# Fitting a helical minibinder to DNA phosphorothioation-associated protein 4

A surface that mixes leucines, isoleucines and phenylalanines with aspartates and exposed backbone poses a chemical problem. A binder must cover the nonpolar groups while supplying partners for the polar groups it takes away from water. Here that surface belongs to DNA phosphorothioation-associated protein 4 from Bacillales, and the binder has 84 residues in three helices. All structures and outcomes below are model predictions, and none has been checked by experiment.

The target sequence, possibly one domain of the protein, is: MPRRVKRASDTEDIYKQLTEGDYKVFNTMKDVFLLSASIGFKEEKNQSFEKVGGEIPWSVFRGDTDESIINSIAIAETSDMHVLLSDEETIDRKLKICEEYANYGIRVIKQRIIDSPGDPIDNLVSLIMENDTSTGEVKKPSDFLDKLFQ

The starting binder is: MERRRLLRRAQDAQYFPPLYTAFERFGIDPDPDDAEEVKEQAREAVREQAEERGDEDDDDIDEALGALEDILGAVEPYLERLAQ

Predicted complex (target, then binder):
Amino acid sequence: MPRRVKRASDTEDIYKQLTEGDYKVFNTMKDVFLLSASIGFKEEKNQSFEKVGGEIPWSVFRGDTDESIINSIAIAETSDMHVLLSDEETIDRKLKICEEYANYGIRVIKQRIIDSPGDPIDNLVSLIMENDTSTGEVKKPSDFLDKLFQ
Amino acid sequence: MERRRLLRRAQDAQYFPPLYTAFERFGIDPDPDDAEEVKEQAREAVREQAEERGDEDDDDIDEALGALEDILGAVEPYLERLAQ
């Protein structure tokens, strides 16, 4: 069986809220997962989990961009070029890294989007635009994000 | 700008922090004026790591380089915006 992306069972309602109804800011749970993993990686925080809730089929991940996000996190985490290989064990390794980062990041998204007052889309943009105040050279991701929203 | 497009651009840009960490760890200069130089630095970094670890499987090295080039291709439009 192809590997499927696992989500912790106690986060299922959060994923649903972010893809349906009044707090919808994503069309798919795959997009929620990718942002959650990126947030966990950026904050350098992850959470393991044992109880699996829903799983996301690998077929919904786009090979051009979604895979590259996962590979970027994995290579940055491990500094090991072998993590970029496509064998079953390596895919399991890189997805486990992202799953644990996402398990932390999804809870940050809940706090900022669902548990906070204001428009969910404005809150999401603010969450992503949240910046390191260090303003030296223009090679930091925050400077790039500022340029994107001009 | 439409809020849907703004949200998609923000979502797409979120993976750059891992990329910058990877650049630092492999000694890659992310100069957006020369994407081919960045790719060549990445190729050299992967080959150098393989040599240090005694990994001599050329097919694995080629596959890792291909995946790395896919990452760089995915972020290239955003790197070009930084250069302007």

Each candidate is made from, and compared with, the best design so far, called the baseline. Substitutions are always in the binder.

## Helix 1 and its neighbours

The first candidate is R25K + L68K. R25, on helix 1, hydrogen-bonds to the backbone of target A76 and E77, while L68, on helix 3, grazes target L84. Predicted affinity is far lower, and the model finds no reliable placement for the binder. Lysine may be a poor replacement for arginine's branched set of hydrogen-bond donors, or a charge at position 68 may disturb nonpolar packing.

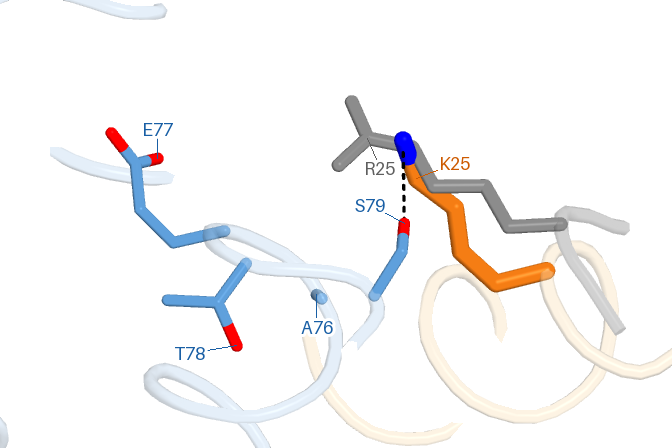
R25K beside target A76, E77, T78 and S79, with the old side chain in gray, the new one in orange and target residues in blue. The close-ups each come from a single predicted structure, whose polar contacts are dashed; the text follows the consensus of the predictions, so the two can differ.

In D29P + L79M, the loop residue D29 has no lasting target contact, and L79, on helix 3, only brushes target F144. Computed binding is essentially unchanged. Neither new residue engages the target, which probably explains the tolerance, and the starting design remains the baseline.

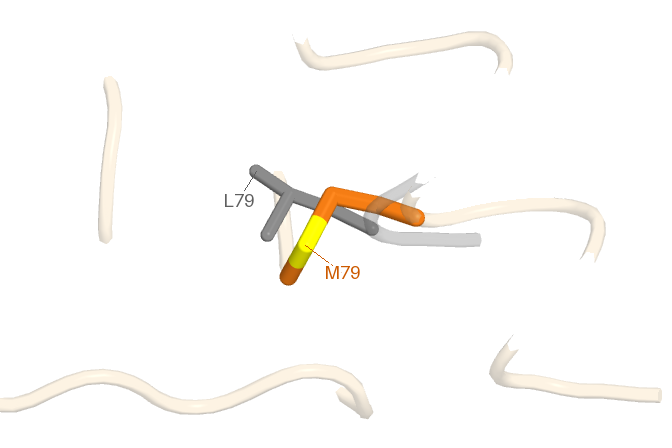
L79M, with no target residue near enough to be drawn.

Next comes L6F + L7Y + D60L + E63Q. On helix 1, L6 rests against target V125 and F149, and L7 against target L124. On helix 3, D60 and E63 touch target L85, and E63 also hydrogen-bonds to target S86. Predicted binding is weaker. F6 and L60 keep the old partners, and Y7 adds a hydrogen bond to the backbone of target V25, but Q63 nearly loses touch with the target. The missing bonds to S86 are a plausible cost.

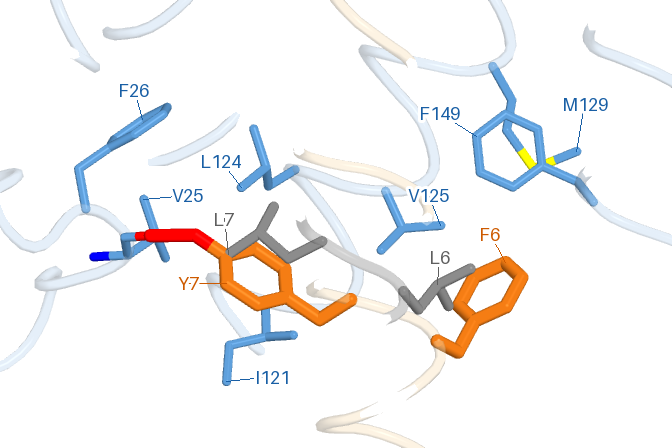
L7Y and L6F among target V25, F26, I121, L124, V125, M129 and F149.

A22H + Q49A alters two helices. A22, on helix 1, lies against target A76. Q49, on helix 2, contacts target D80 and M81 and hydrogen-bonds to the backbone of target S79 and M81. This candidate is inferior by the score and has no dependable binding pose. Histidine may crowd a close approach, while alanine is probably too short to replace glutamine's contacts.

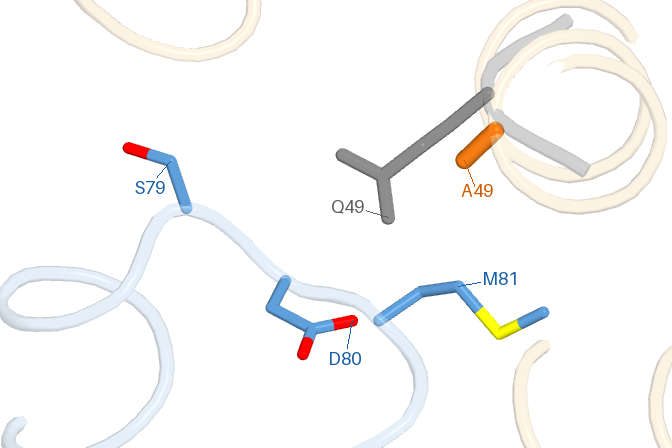
Q49A overlaid on the baseline pose, near target S79, D80 and M81.

## The regions around target D119, D80 and S86

In R3K + A74Y, R3 starts out forming salt bridges from helix 1 to target D119 and D122 and leaning on target I121. A74, on helix 3, skims target D64 and S68. Predicted affinity stays about level, so the baseline stands. K3 preserves all three partners, as expected of another long, positively charged side chain. Y74 reaches target T65 without evident benefit.

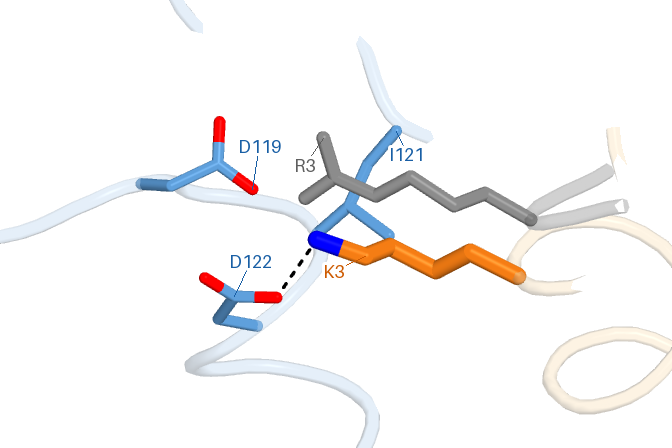
R3K with target D119, I121 and D122.

D55E + R81Q changes a loop aspartate that hydrogen-bonds to target H82 and a helix 3 arginine with no persistent target contact. Computed binding holds roughly steady, and neither substitution is kept. E55 maintains the bond to H82, presumably because it retains the carboxylate. Q81 touches target F144 and bonds through its backbone to target K147, so additional contacts need not improve a prediction.

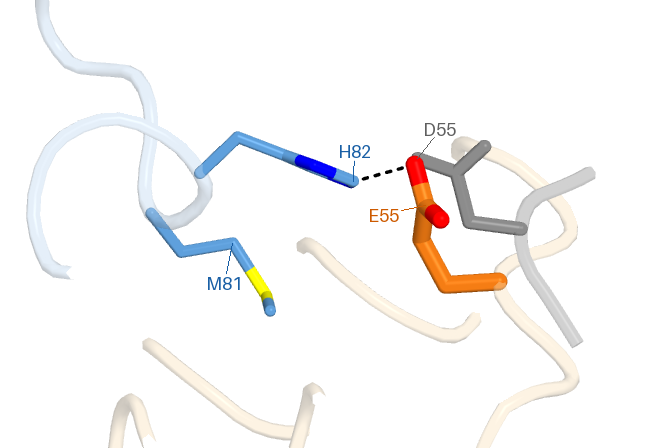
D55E next to target M81 and H82.

A35R + Q49Y lies entirely on helix 2. A35 makes no regular contact with the target, whereas Q49 sits against target D80 and M81. Predicted binding is much stronger, and both substitutions enter the baseline. Y49 hydrogen-bonds to D80 and packs against D80 and M81. Tyrosine seems suited to this mixed patch, offering a hydroxyl to the acid and a ring to the methionine. R35 remains away from the target, making Y49 the likelier contributor, although the two are not tested separately.

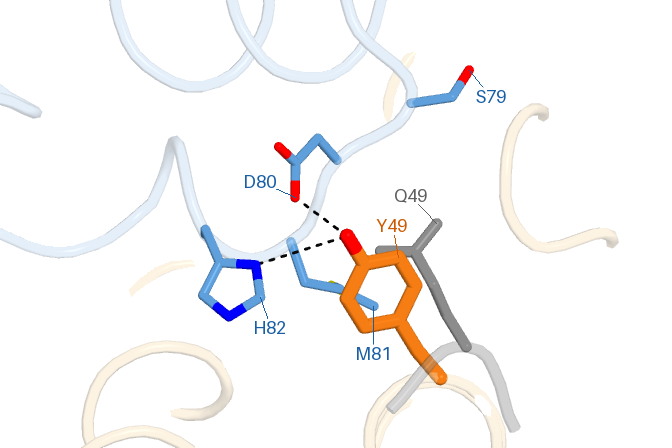
Q49Y alongside target S79, D80, M81 and H82.

The following candidate is F16Y + E63Q. F16, on helix 1, contacts target P141 and F144, and E63 bonds to target S86 at two points. Computed binding goes down. Y16 retains only F144, while Q63 keeps the bond to the S86 backbone but loses the other. As with the earlier E63Q candidate, a neutral amide may serve the serine less well than a carboxylate.

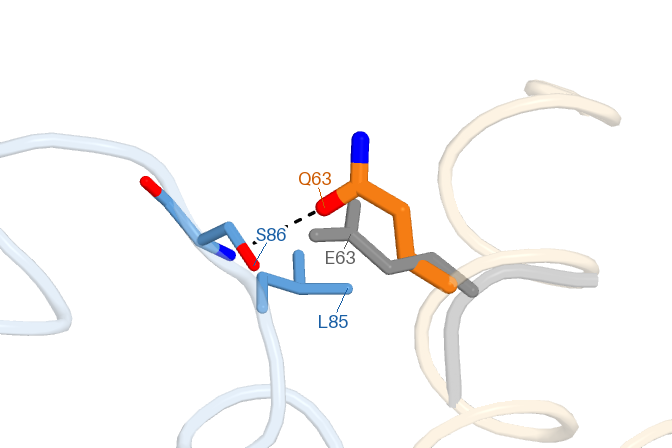
E63Q facing target L85 and S86.

## The target's C-terminal helix and the face of binder helix 3

R3L + A13N replaces the arginine paired with target D119 and D122, along with a helix 1 alanine lying against target L145. Predicted affinity is much lower, and no convincing complex emerges. Leucine cannot form salt bridges, and asparagine puts a larger, polar group beside a nonpolar one. Either change could be responsible.

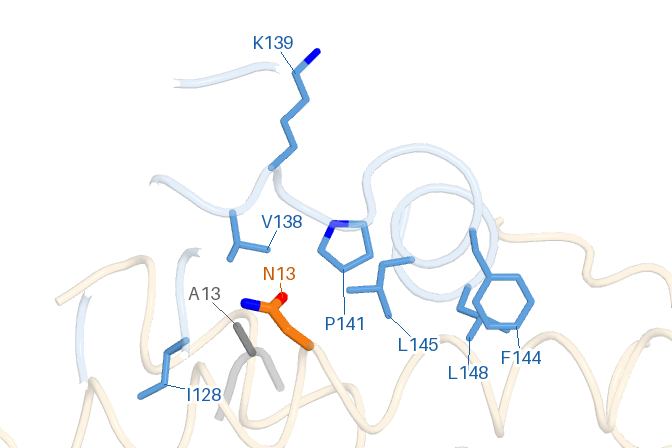
A13N amid target I128, V138, K139, P141, F144, L145 and L148.

R9W + A13M + E63F + Y78V alters four contacting residues. On helix 1, R9 bonds to the backbone of target L148, and A13 touches target L145. On helix 3, E63 bonds to target S86, and Y78 meets target F144. The result is far inferior by the score, with its placement on the target uncertain. Possible causes include lost hydrogen bonds, crowding at position 13 and the removal of an aromatic contact.

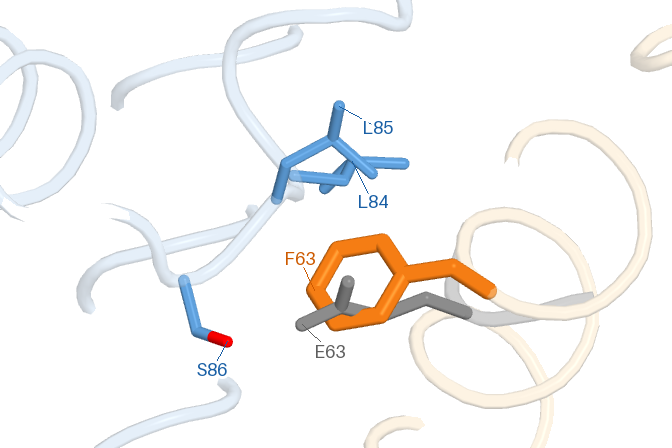
E63F superimposed on the baseline pose, by target L84, L85 and S86.

Both substitutions in D60H + I71M fall on helix 3, where D60 touches target L85 and I71 lies across target S68, N71 and S72. Computed binding goes up, and this candidate becomes the baseline. H60 and M71 have the same partners as their predecessors, so the contacts at these positions do not explain the gain. Flexible methionine may fit better, or histidine may suit a leucine neighbour better than a charged acid does. Elsewhere, binder L6 gains contacts with target I121 and V125, and binder L7 with target F26.

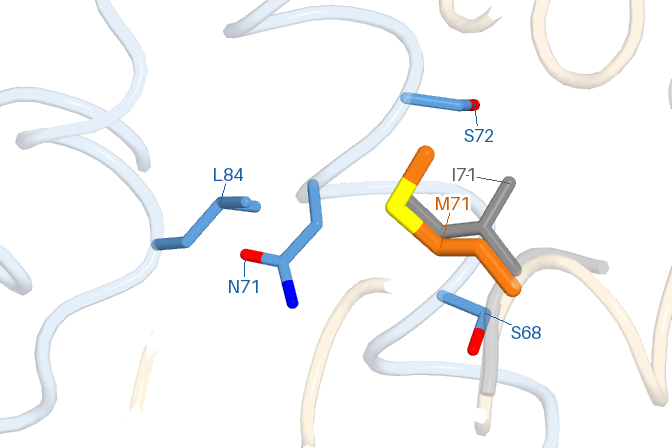
I71M against target S68, N71, S72 and L84.

A22F + H60F + Y78W + A83Q enlarges four side chains. In the baseline, A22 contacts target S72 and I75, H60 contacts target L85, Y78 contacts target F144, and A83, at the end of helix 3, grazes target K147. Predicted binding is far weaker. F60 spreads onto target M81 and H82, but F22 loses S72, and W78 and Q83 make no lasting contact. Together with A22H, this suggests limited room at position 22, though neither candidate isolates it.

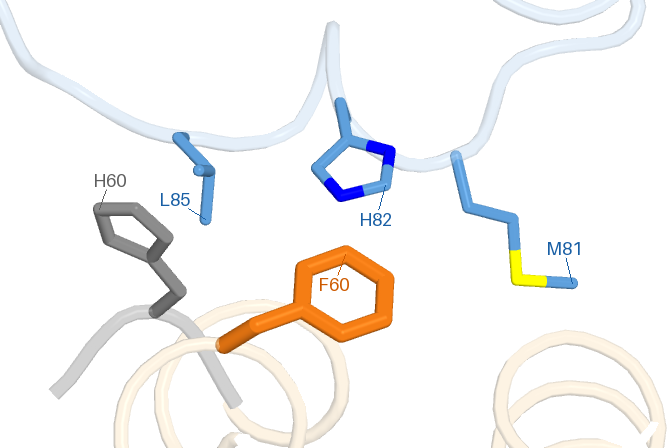
H60F near target M81, H82 and L85.

## The length of helix 1 and its flanking contacts

In R3K + R9K + F16Y + D70A, R3 initially pairs with target D119, R9 lies on target L148 and F149, and F16 touches target K140, P141 and F144. D70, on helix 3, brushes target G63, D64 and S68. Computed binding goes down sharply. K3 bridges both target D119 and D122, and A70 stays marginal. K9 bonds to the L148 backbone but loses F149, and Y16 keeps only F144. Thinner packing along helix 1 may contribute, but these modest changes do not clearly account for so large a drop.

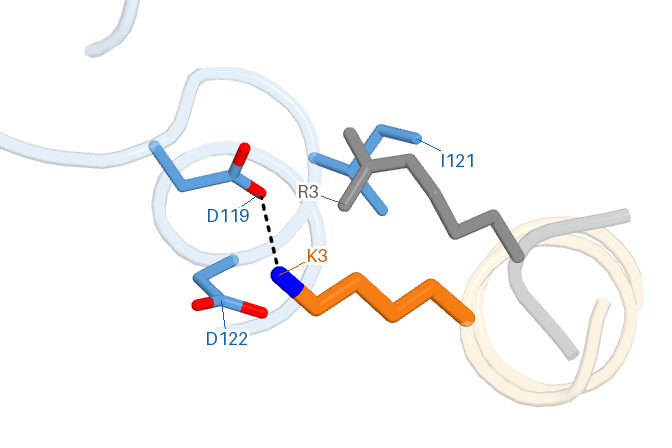
R3K close to target D119, I121 and D122.

F16L + A45G shrinks the residue facing target K140, P141 and F144 and removes a helix 2 methyl group that just reaches target M81. Predicted affinity is substantially lower. Neither new residue holds a target contact, and the binder shifts position. The lost ring may matter in this setting, and glycine may also destabilize helix 2.

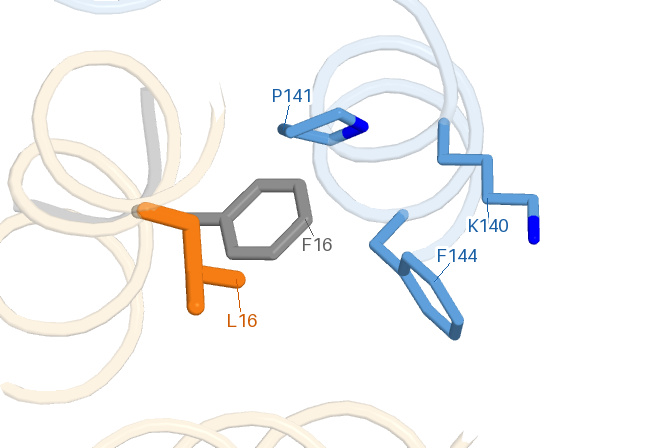
F16L opposite target K140, P141 and F144.

R3D + L19N + D55Q + L82Y affects widely separated sites. R3 pairs with target D119, L19 on helix 1 contacts target S68 and S72, and D55 bonds to target H82. Binder L82, on helix 3, meets target K140, D143, F144 and K147. Predicted binding is much weaker, and the model cannot settle on a pose. Placing an aspartate opposite target D119 and D122 probably creates repulsion, although the other three substitutions may share the cost.

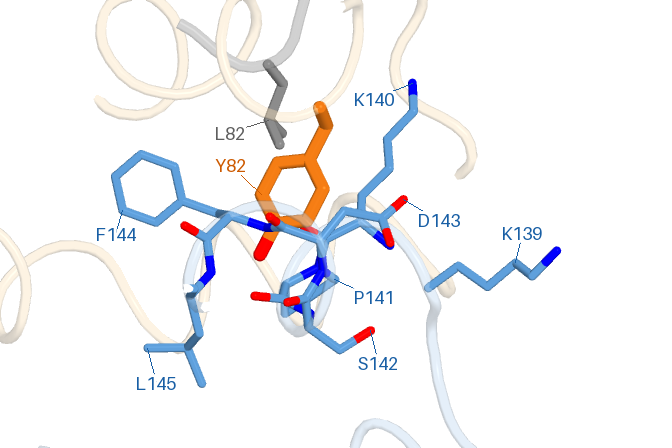
L82Y laid over the baseline pose, with target K139, K140, P141, S142, D143, F144 and L145.

In F16Y + P18I + A64Q + A74Y, F16 again starts against target K140, P141 and F144, and its helix 1 neighbour P18 touches target F41 and I73. On helix 3, A64 contacts target L84, and A74 skims target D64 and S68. This candidate is superior by the score, and all four substitutions are kept.

I18 retains proline's partners and adds target S38, K42 and S72, while nearby binder Q14 gains hydrogen bonds to S38 and K42. Isoleucine plausibly fills this site more fully, and it restores a backbone NH to the helix. Q64 bonds to the backbone of target M81 and packs against target M81, L84 and L85. Y74 covers target T65 and I69, whereas Y16 has no stable target contact. Because F16Y earlier accompanies losses and A74Y no change, I18 and Q64 are the likeliest sources of the gain.

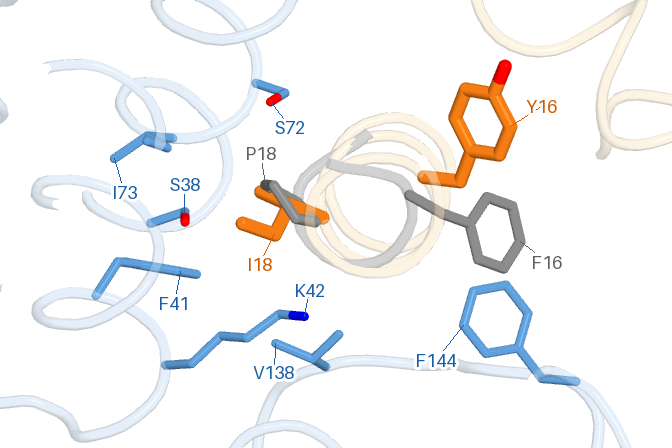
P18I and F16Y with target S38, F41, K42, S72, I73, V138 and F144.

## The assembled interface

This last candidate is the best overall, with a confidently modelled interface and predicted affinity far higher than at the start. It carries F16Y + P18I + A35R + Q49Y + D60H + A64Q + I71M + A74Y.

Its sequence is: MERRRLLRRAQDAQYYPILYTAFERFGIDPDPDDREEVKEQAREAVREYAEERGDEDDDHIDEQLGALEDMLGYVEPYLERLAQ

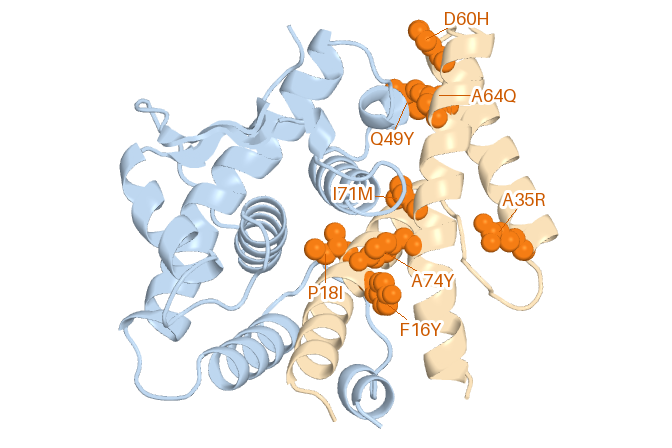
The whole final complex, with the target in pale blue, the binder in pale orange and side chains that differ from the start as orange spheres.

Since substitutions always arrive in groups, the preferences at single positions are inferences. On binder helix 1, the predictions favor a positive charge at position 3 for target D119, leucines at 6 and 7 for target L124, V125 and F149, and arginine at 9 for target L148. They also favor small residues at 13 and 22, a branched nonpolar residue at 18 against target F41 and I73, and arginine at 25 for the backbone of target A76.

Along target D80 to S86, they favor tyrosine at binder position 49, glutamate at 63 and glutamine at 64, combining packing with hydrogen bonds. Histidine at 60 suits target L85, methionine at 71 suits target S68 and S72, and tyrosine at 78 suits target F144. They argue against removing or reversing the charge at 3, replacing the carboxylate at 63, enlarging 13 or 22, and adding bulk at the expense of an existing hydrogen bond unless the new side chain supplies one of its own.